# Mutating an antibody Fv against a DUF1937 protein

The target is a bacterial DUF1937 domain-containing protein.

Target sequence: MEKGLYYLAMPYQGTEEEKKYRTELSLKAVTEFLRQGIHVFAPLNYVNKIAEELALPSLEKRRGIVLPYLLDFLRVSKGMVVISMDGWENSWGVQQELKFCHEMQIPIYNMKPEQIYDDLAKILSAPLDQKQLNELLE

Starting Fv, with each chain numbered sequentially: VH: QVQLQQSGAELMKPGASVKISCKATGYTFTKYKIAWVKQRPGHGLEWIGEIDPKKGKTNYNEKFKGKATFTADTSSNTAYMQLSSLTSEDSAVYYCAREPFGTRDFEYWGQGTTLTVSS VL: DIQMTQTTSSLSASLGDRVTISCRASQDIYNLLNWYQQKPDGTVKLLIYYAYILRSGVPSRFSGSGSGTDYSLTISNLEQEDIATYFCQQFSDSTVTFGGGTKLEIK

Here is the predicted structure of the unmutated complex.
């Protein structure tokens, strides 16, 4: 595992209950990374209140303002951890982050929700290979 | 690796119809939309519209409703645009481009098809 | 429809120059703007998406800036291969529109 800042990606859009669950899951993951001495930036726990304050009229316009900002955090990250819950491969936000990591050669690590309390340094020792990444970006 | 190969140049008479093809290779055809763009000298680029090749759903620029018709054949990974009732104003280069769902950044373009309409 | 205006239709510059190409939208487009390069042979390439994000393989001398209604593409240290026409394109509403293009020539 390379030390430094990591970026936590996961699907967000869905019902209000799904959004609440995913925000709570993200917070639990960030907290557990921190307990294990691993520093992670999580957009879900940072940007949602900023997006509310911006009061943008649509999801698409929010994406226009927020995506470049989030990718600036990703650009300075040593790797991206994606939490792979059902449908994560088709999430618009995750797809943009995967594409950016591919273009910038940022390592990508896959973690299932139930692995949050596992040895996280071990998860960060096994990045996605090129075949796995190509399949996701199709 | 991603390629969009368009059909060749067409010379047509006014009032005729023409069908331009766009064959996709190097990716899963049904995971992306196909957009169509017109380019005339002095008029820049005009978006004609788009098609979702899996569902066949189309979205046309209002200017081109009734002029352009999009279809897609998922068995041959080919999108088509038919232009009807041709006039000299339809003389242009026509491009297809691959379009992601949820955004409209056209990363990959076909080589263009020149259409000339003359009496 | 959202009108995209590139006021400068043609621009001449010298090798090594810094060139800025402007694009104005008729209303706020919230960074939902892309920049394209069209070479003289007709080949079109996406350079920048979401106003700022450089596509992989595009030289770092290209950059995007702006917000709201006013956006710019900057080419630093102009090179021979940069001879092309540059288009902005918005996707903030259901109808995509392009700017009229700026043709860049080297003196």
């Amino acid at each position: 595992m390379e030390k430094g800042l990591y970026y936590l990606a996961m699907p967000y859009q869905g019902t209000e209950e799904e959004k609440k669950y995913r925000t709570e899951l993200s917070l639990k993951a960030v907290t557990e990374f921190l307990r294990q001495g691993i520093h992670v930036f999580a957009p879900l726990n940072y940007v949602n209140k900023i997006a509310e304050e911006l009061a943008l009229p649509s999801l698409e316009k929010r994406r226009g303002i927020v995506l470049p900002y989030l990718l600036d955090f990703l650009r300075v990250s040593k790797g991206m951890v994606v939490i792979s819950m059902d449908g994560w491969e088709n999430s618009w936000g995750v797809q943009q982050e995967l594409k950016f990591c591919h273009e910038m050669q940022i390592p990508i690590y896959n973690m299932k929700p139930e692995q949050i309390y596992d040895d996280l340094a071990k998860i960060l020792s096994a990045p996605l290979d090129q075949k796995q990444l190509n399949e996701l970006l199709e | 690796q991603v390629q969009l190969q368009q059909s060749g140049a067409e010379l047509m008479k006014p009032g005729a119809s023409v069908k331009i093809s766009c064959k996709a290779t190097g990716y899963t055809f049904t995971k992306y939309k196909i957009a169509w763009v017109k380019q005339r000298p002095g008029h820049g680029l005009e978006w004609i519209g788009e098609i979702d090749p899996k569902k066949g759903k189309t979205n046309y620029n209002e200017k081109f409703k009734g002029k352009a018709t999009f279809t897609a054949d998922t068995s041959s990974n080919t999108a088509y645009m038919q232009l009807s009732s041709l006039t000299s104003e339809d003389s242009a280069v026509y491009y297809c481009a691959r379009e992601p769902f949820g955004t409209r950044d056209f990363e990959y373009w076909g080589q263009g098809t020149t259409l000339t309409v003359s009496s | 429809d959202i009108q995209m205006t590139q006021t400068t239709s043609s621009l001449s510059a010298s090798l090594g120059d810094r060139v800025t190409i402007s694009c104005r939208a008729s209303q706020d487009i919230y960074n939902l703007l892309n920049w394209y390069q069209q070479k003289p042979d007709g080949t079109v390439k996406l350079l920048i998406y979401y106003a700022y994000i450089l596509r992989s393989g595009v030289p770092s001398r290209f950059s995007g800036s702006g917000s709201g209604t006013d956006y710019s593409l900057t080419i630093s240290n102009l090179e021979q291969e940069d001879i092309a026409t540059y288009f902005c394109q918005q996707f903030s509403d259901s109808t995509v529109t392009f700017g009229g293009g700026t043709k860049l020539e080297i003196k």

All structures and outcomes here are computed predictions, and none has been confirmed by experiment.

## Round 1

The light chain takes N31D/Y49F/L54Y/S92L. Its Asn31, Tyr49 and Ser92 hydrogen-bond to target Gly64, Glu103 and Lys61 respectively, while Leu54 grazes target Glu103.

The result is a large predicted loss, with no reliable binding pose. Removing the tyrosine hydroxyl or placing an acid against the target's backbone could be costly, but the effects cannot be separated.

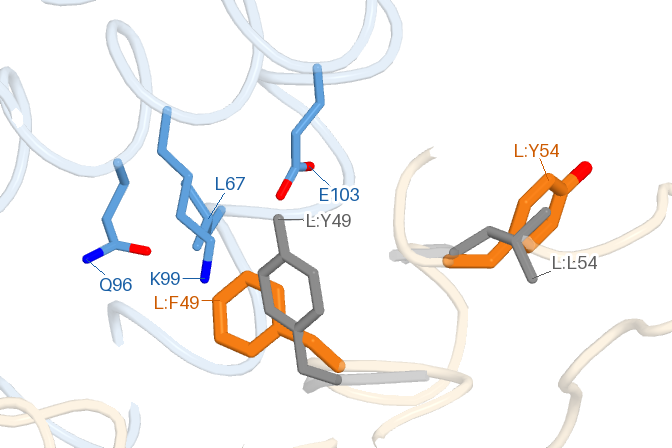
Light Y49F/L54Y overlaid on the parent pose near target Leu67, Gln96, Lys99 and Glu103, with old side chains gray, new ones orange and target residues blue. These views use one predicted model apiece and draw its polar contacts as dashes; the text goes by what most predictions agree on, which may be fewer bonds.

## Round 2

Heavy Y32F/T103D joins light S94G. Heavy Tyr32 rests against target Glu138, heavy Thr103 brushes target Trp92, and light Ser94 has no lasting contact.

This brings a predicted gain and becomes the parent sequence. Heavy Asp103 lies against target Trp92 and hydrogen-bonds to it and Gln96, plausibly because a carboxylate suits their NH donors. Heavy Phe32 lets go of the target, and light Gly94 skims target Glu60.

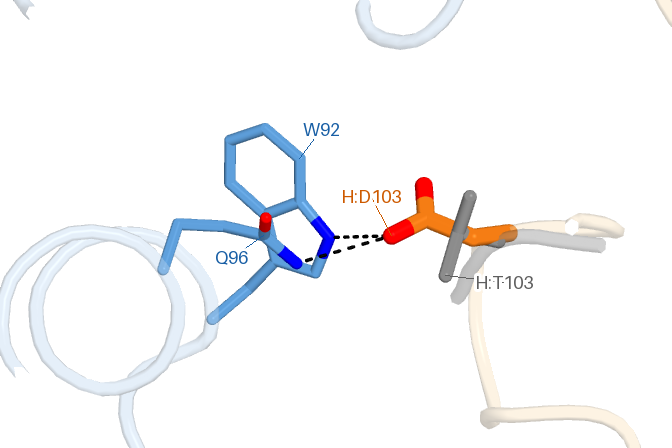
Heavy T103D beside target Trp92 and Gln96.

## Round 3

Next comes light Y30D/N31F/F91N. Light Tyr30 lies across target Leu56, Lys61 and Ile65, light Asn31 bonds to the backbone of target Gly64, and light Phe91 grazes target Glu60.

A large predicted loss follows, and the pose becomes uncertain. Aspartate is probably a poor cover for that greasy patch, and phenylalanine cannot supply asparagine's side-chain hydrogen bond.

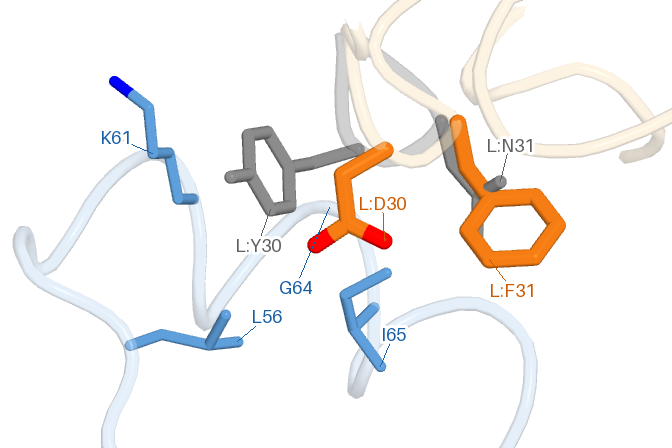
Light Y30D/N31F overlaid on the parent pose near target Leu56, Lys61, Gly64 and Ile65.

## Round 4

Heavy E107D accompanies light I53N/F91L. Heavy Glu107 forms a salt bridge with target Lys99, light Ile53 nestles against target Leu67, Pro68 and Leu71, and light Phe91 sits at the edge of target Glu60.

The predicted loss is large, leaving no dependable pose. A polar amide may suit the hydrophobic patch poorly, and the shorter acid may struggle to reach the lysine.

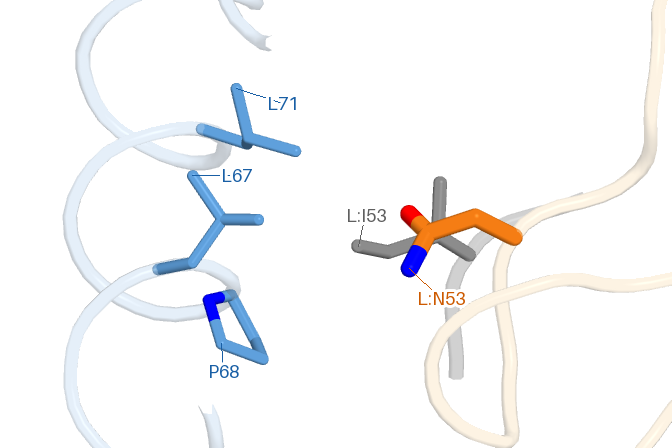
Light I53N beside target Leu67, Pro68 and Leu71.

## Round 5

Heavy D103T/D105P is paired with light I29V/Y52R. Heavy Asp103 bonds to target Trp92 and Gln96, and heavy Asp105 pairs with target Lys99. Light Tyr52 leans on target Pro68, while light Ile29 makes no steady contact.

The variant shows a predicted loss. Heavy Thr103 only brushes target Glu60, light Arg52 grazes target Pro68 and Asp72, and the other two new residues stay clear. The missing heavy-chain polar contacts may be responsible.

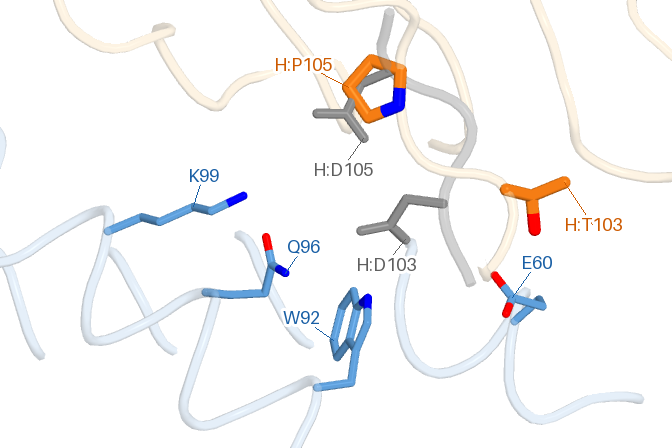
Heavy D103T/D105P with target Glu60, Trp92, Gln96 and Lys99.

## Round 6

The mutations are heavy G102W/D105T and light Y30K. Heavy Gly102 has no stable contact, heavy Asp105 pairs with target Lys99, and light Tyr30 covers target Leu56, Lys61 and Ile65.

No convincing pose emerges from this large predicted loss. Lysine trades a broad ring for a positive charge near target Lys61, and tryptophan might crowd the heavy CDR3 loop.

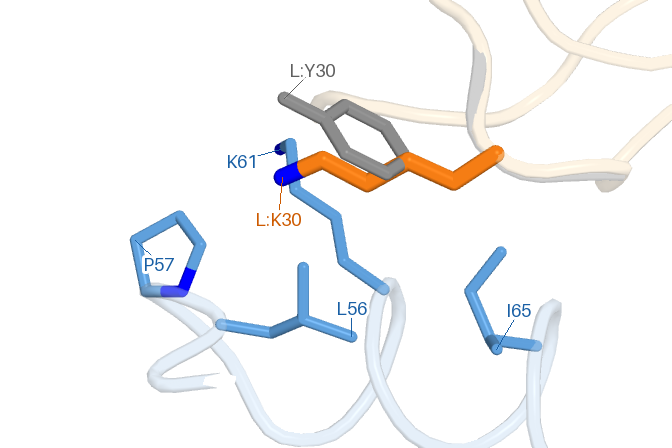
Light Y30K overlaid on the parent pose near target Leu56, Pro57, Lys61 and Ile65.

## Round 7

Heavy D103T comes with light I53T/G94S. The original residues respectively bond to target Trp92 and Gln96, cover target Leu67, Pro68 and Leu71, and skim target Glu60.

Together they produce a large predicted loss. Heavy Thr103 and light Ser94 lack steady contacts, and light Thr53 settles against target Phe100 instead. Weakening polar and hydrophobic anchors at once is a likely cause.

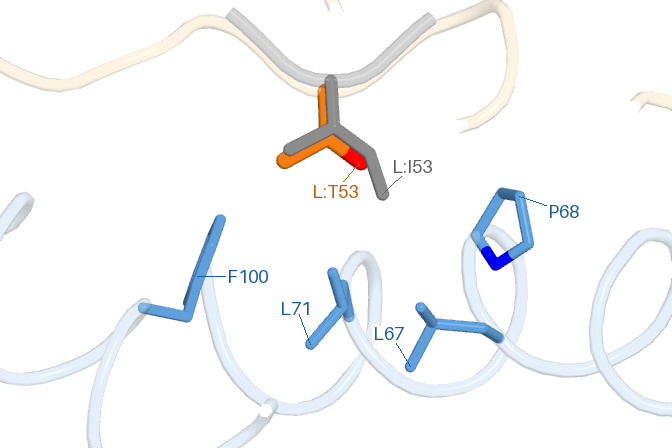
Light I53T with target Leu67, Pro68, Leu71 and Phe100.

## Round 8

The light chain receives I53T/S92A/G94Y. Its Ile53 sits on target Leu67, Pro68 and Leu71, its Ser92 backbone bonds to target Lys61, and its Gly94 grazes target Glu60.

Here the outcome is a predicted loss. Light Thr53 reaches target Leu71 and Phe100, light Ala92 merely brushes target Lys61, and light Tyr94 finds no partner. Smaller, more polar threonine again seems an incomplete substitute for isoleucine.

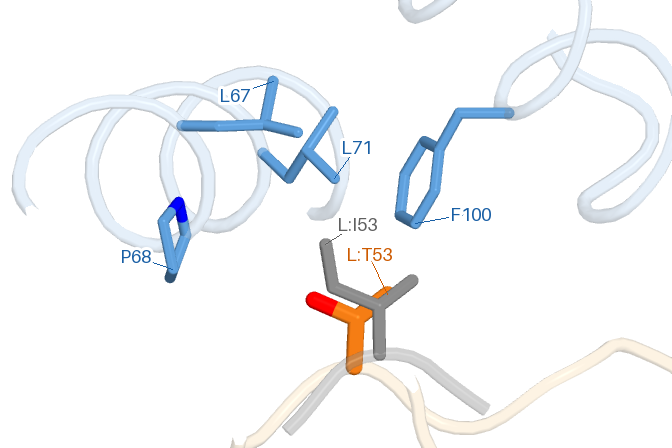
Light I53T against target Leu67, Pro68, Leu71 and Phe100.

## Round 9

Heavy K31R is combined with light N31F/Y49F/F91I. Heavy Lys31 rests on target Glu138, and light Asn31 bonds to target Gly64. Light Tyr49 now only skirts target Gln96, Lys99 and Glu103, as light Phe91 does target Glu60.

The set gives a large predicted loss and no trustworthy pose. A bulky ring at light position 31 may not fit against the target helix, though nothing isolates it.

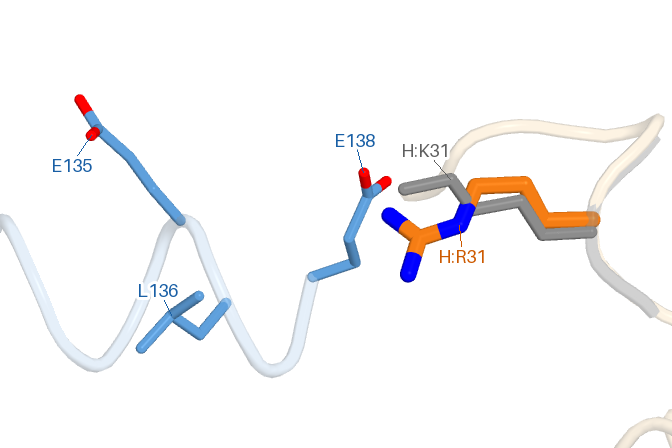
Heavy K31R overlaid on the parent pose near target Glu135, Leu136 and Glu138.

## Round 10

Heavy R104P/D105V arrives with light Y52K/G94K. Heavy Arg104 has no steady partner, and heavy Asp105 pairs with target Lys99. Light Tyr52 leans on target Pro68, and light Gly94 skims target Glu60.

A predicted gain makes this the parent sequence. The new heavy residues hold no contacts, and the light lysines only graze target Pro68 and Glu60. Elsewhere, heavy Phe101 settles onto target Gln95 and Gln96, and light Ser56 bonds to the backbone of target Glu103. Heavy Asp103 keeps only its hydrogen bond to target Trp92. Proline and valine may reshape the loop enough to outweigh the lost salt bridge.

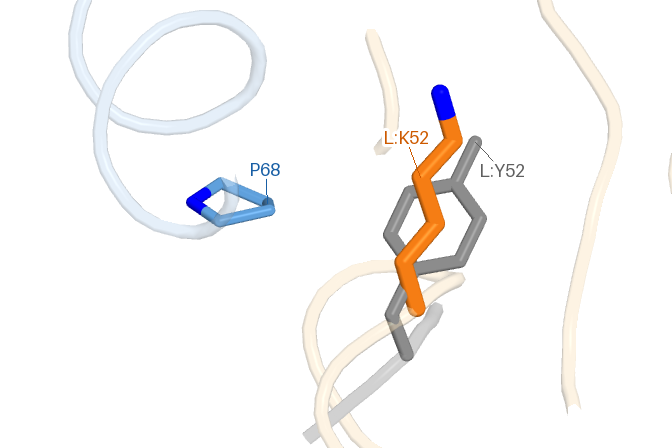
Light Y52K beside target Pro68.

## Round 11

Heavy P104R joins light K52R/S92A. Heavy Pro104 stays off the target, light Lys52 brushes target Pro68, and light Ser92 brushes target Glu60 and Lys61.

This yields a predicted loss, even though light Arg52 forms a salt bridge with target Asp72 and heavy Asp103 recovers its earlier contacts. Heavy Arg104 has no partner, and light Ala92 grazes target Lys61. The contacts just acquired by heavy Phe101 and light Ser56 disappear, suggesting that proline supported that arrangement.

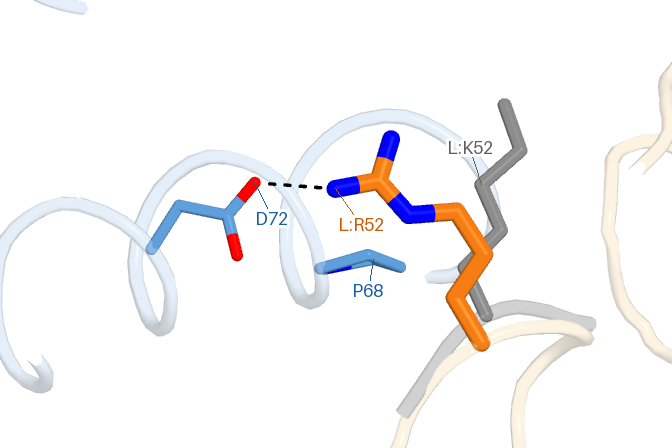
Light K52R with target Pro68 and Asp72.

## Round 12

Heavy D103S goes in with light Y30L/I53V. Heavy Asp103 bonds to target Trp92, while light Tyr30 and Ile53 cover the patches around target Ile65 and Leu67.

The prediction is a large loss without a reliable pose. Both light replacements remain hydrophobic, so size and shape may matter too, although the missing aspartate could also contribute.

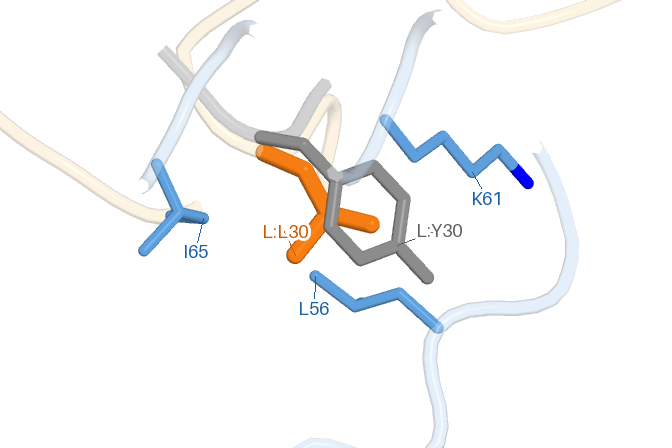
Light Y30L near target Leu56, Lys61 and Ile65.

## Round 13

This round tests heavy F101L/E107A and light D93E/K94D. Heavy Phe101 lies on target Gln95, Gln96 and Lys99, and heavy Glu107 pairs with that lysine. Light Asp93 forms a salt bridge with target Lys61 and a backbone bond to target Glu60, which light Lys94 grazes.

A large predicted loss leaves the pose unresolved. The heavy chain gives up a ring and a salt bridge, while the added light-chain acid may repel target Glu60.

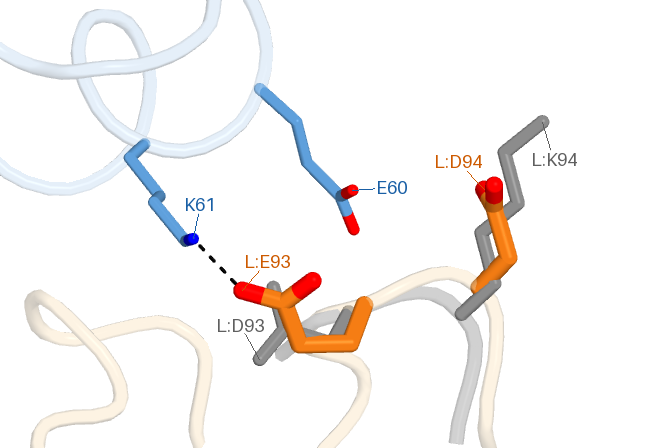
Light D93E/K94D near target Glu60 and Lys61.

## Round 14

The heavy chain takes K55D/E99A/P100S. None of the original residues touches the target consistently.

The trio delivers a predicted gain and becomes the parent sequence. Of the new residues, only heavy Ser100 reaches the target, grazing its Lys99. Heavy Phe101 shifts its packing from target Gln96 toward Asn90 and Trp92, and heavy Lys31 bonds to the backbone of target Leu136. The benefit is probably indirect, perhaps through a loop that seats the phenylalanine better.

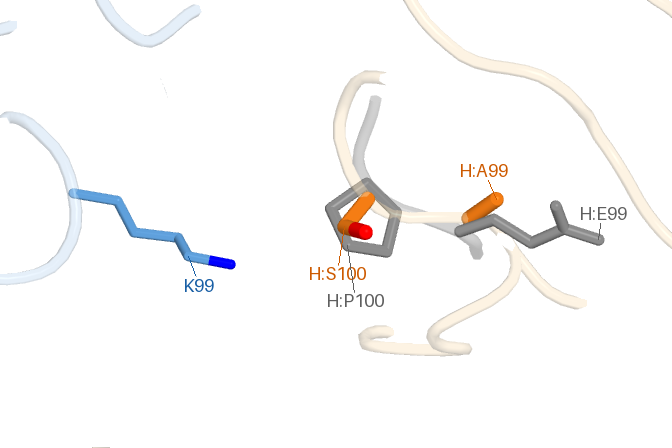
Heavy P100S/E99A near target Lys99.

## Round 15

The light chain receives Y30Q/Y50Q/I53S. Its Tyr30 and Ile53 occupy the patches around target Ile65 and Leu67, and its Tyr50 spans target Arg63, Gly64, Leu67 and Trp92.

The change is a large predicted loss, with no credible pose. Smaller polar side chains probably cannot replace so much nonpolar surface.

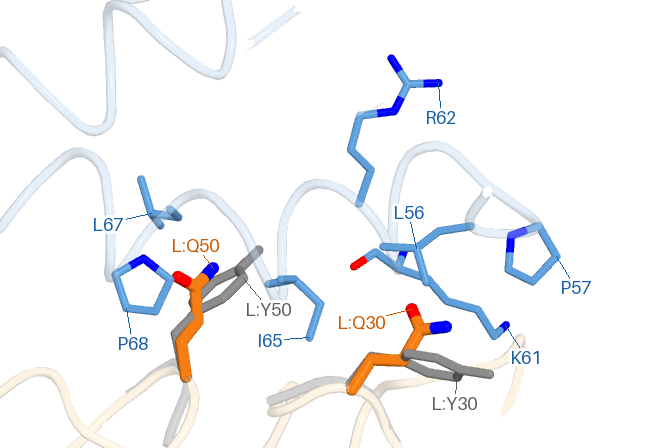
Light Y50Q/Y30Q overlaid on the parent pose near target Leu56, Pro57, Lys61, Arg62, Ile65, Leu67 and Pro68.

## What the target wants

The best design comes from round 14, with a confidently modelled interface and a large predicted gain over the start. It carries heavy Y32F/K55D/E99A/P100S/T103D/R104P/D105V and light Y52K/S94K.

Final sequence: VH: QVQLQQSGAELMKPGASVKISCKATGYTFTKFKIAWVKQRPGHGLEWIGEIDPKDGKTNYNEKFKGKATFTADTSSNTAYMQLSSLTSEDSAVYYCARASFGDPVFEYWGQGTTLTVSS VL: DIQMTQTTSSLSASLGDRVTISCRASQDIYNLLNWYQQKPDGTVKLLIYYAKILRSGVPSRFSGSGSGTDYSLTISNLEQEDIATYFCQQFSDKTVTFGGGTKLEIK

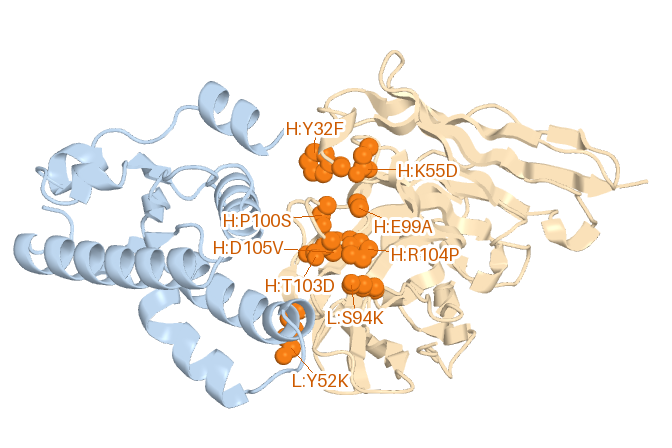
The final complex, with the target pale blue, the binder pale orange and side chains that differ from the start as orange spheres.

Every round changes several residues, so individual preferences remain inferences. On the light chain, the predictions favor tyrosines at 30 and 50 and isoleucine at 53 to cover the target's nonpolar surface from Leu56 to Leu71. Light Asn31 offers a small hydrogen-bonding group to target Gly64, light Leu32 fits alongside, and light Asp93 pairs with target Lys61.

On the heavy chain, they favor an aromatic ring at 101 against target Asn90, Trp92 and Gln95, aspartate at 103 for target Trp92, and glutamate at 107 for target Lys99. Heavy Thr28 and Lys31 add hydrogen bonds to the target's C-terminal backbone.

The predictions discourage shrinking the hydrophobic anchors or making them polar, adding bulk at light 31, and putting another acid near target Glu60. They favor exploring the heavy CDR3 residues around the anchors, where changes with little direct contact accompany better modelled interfaces.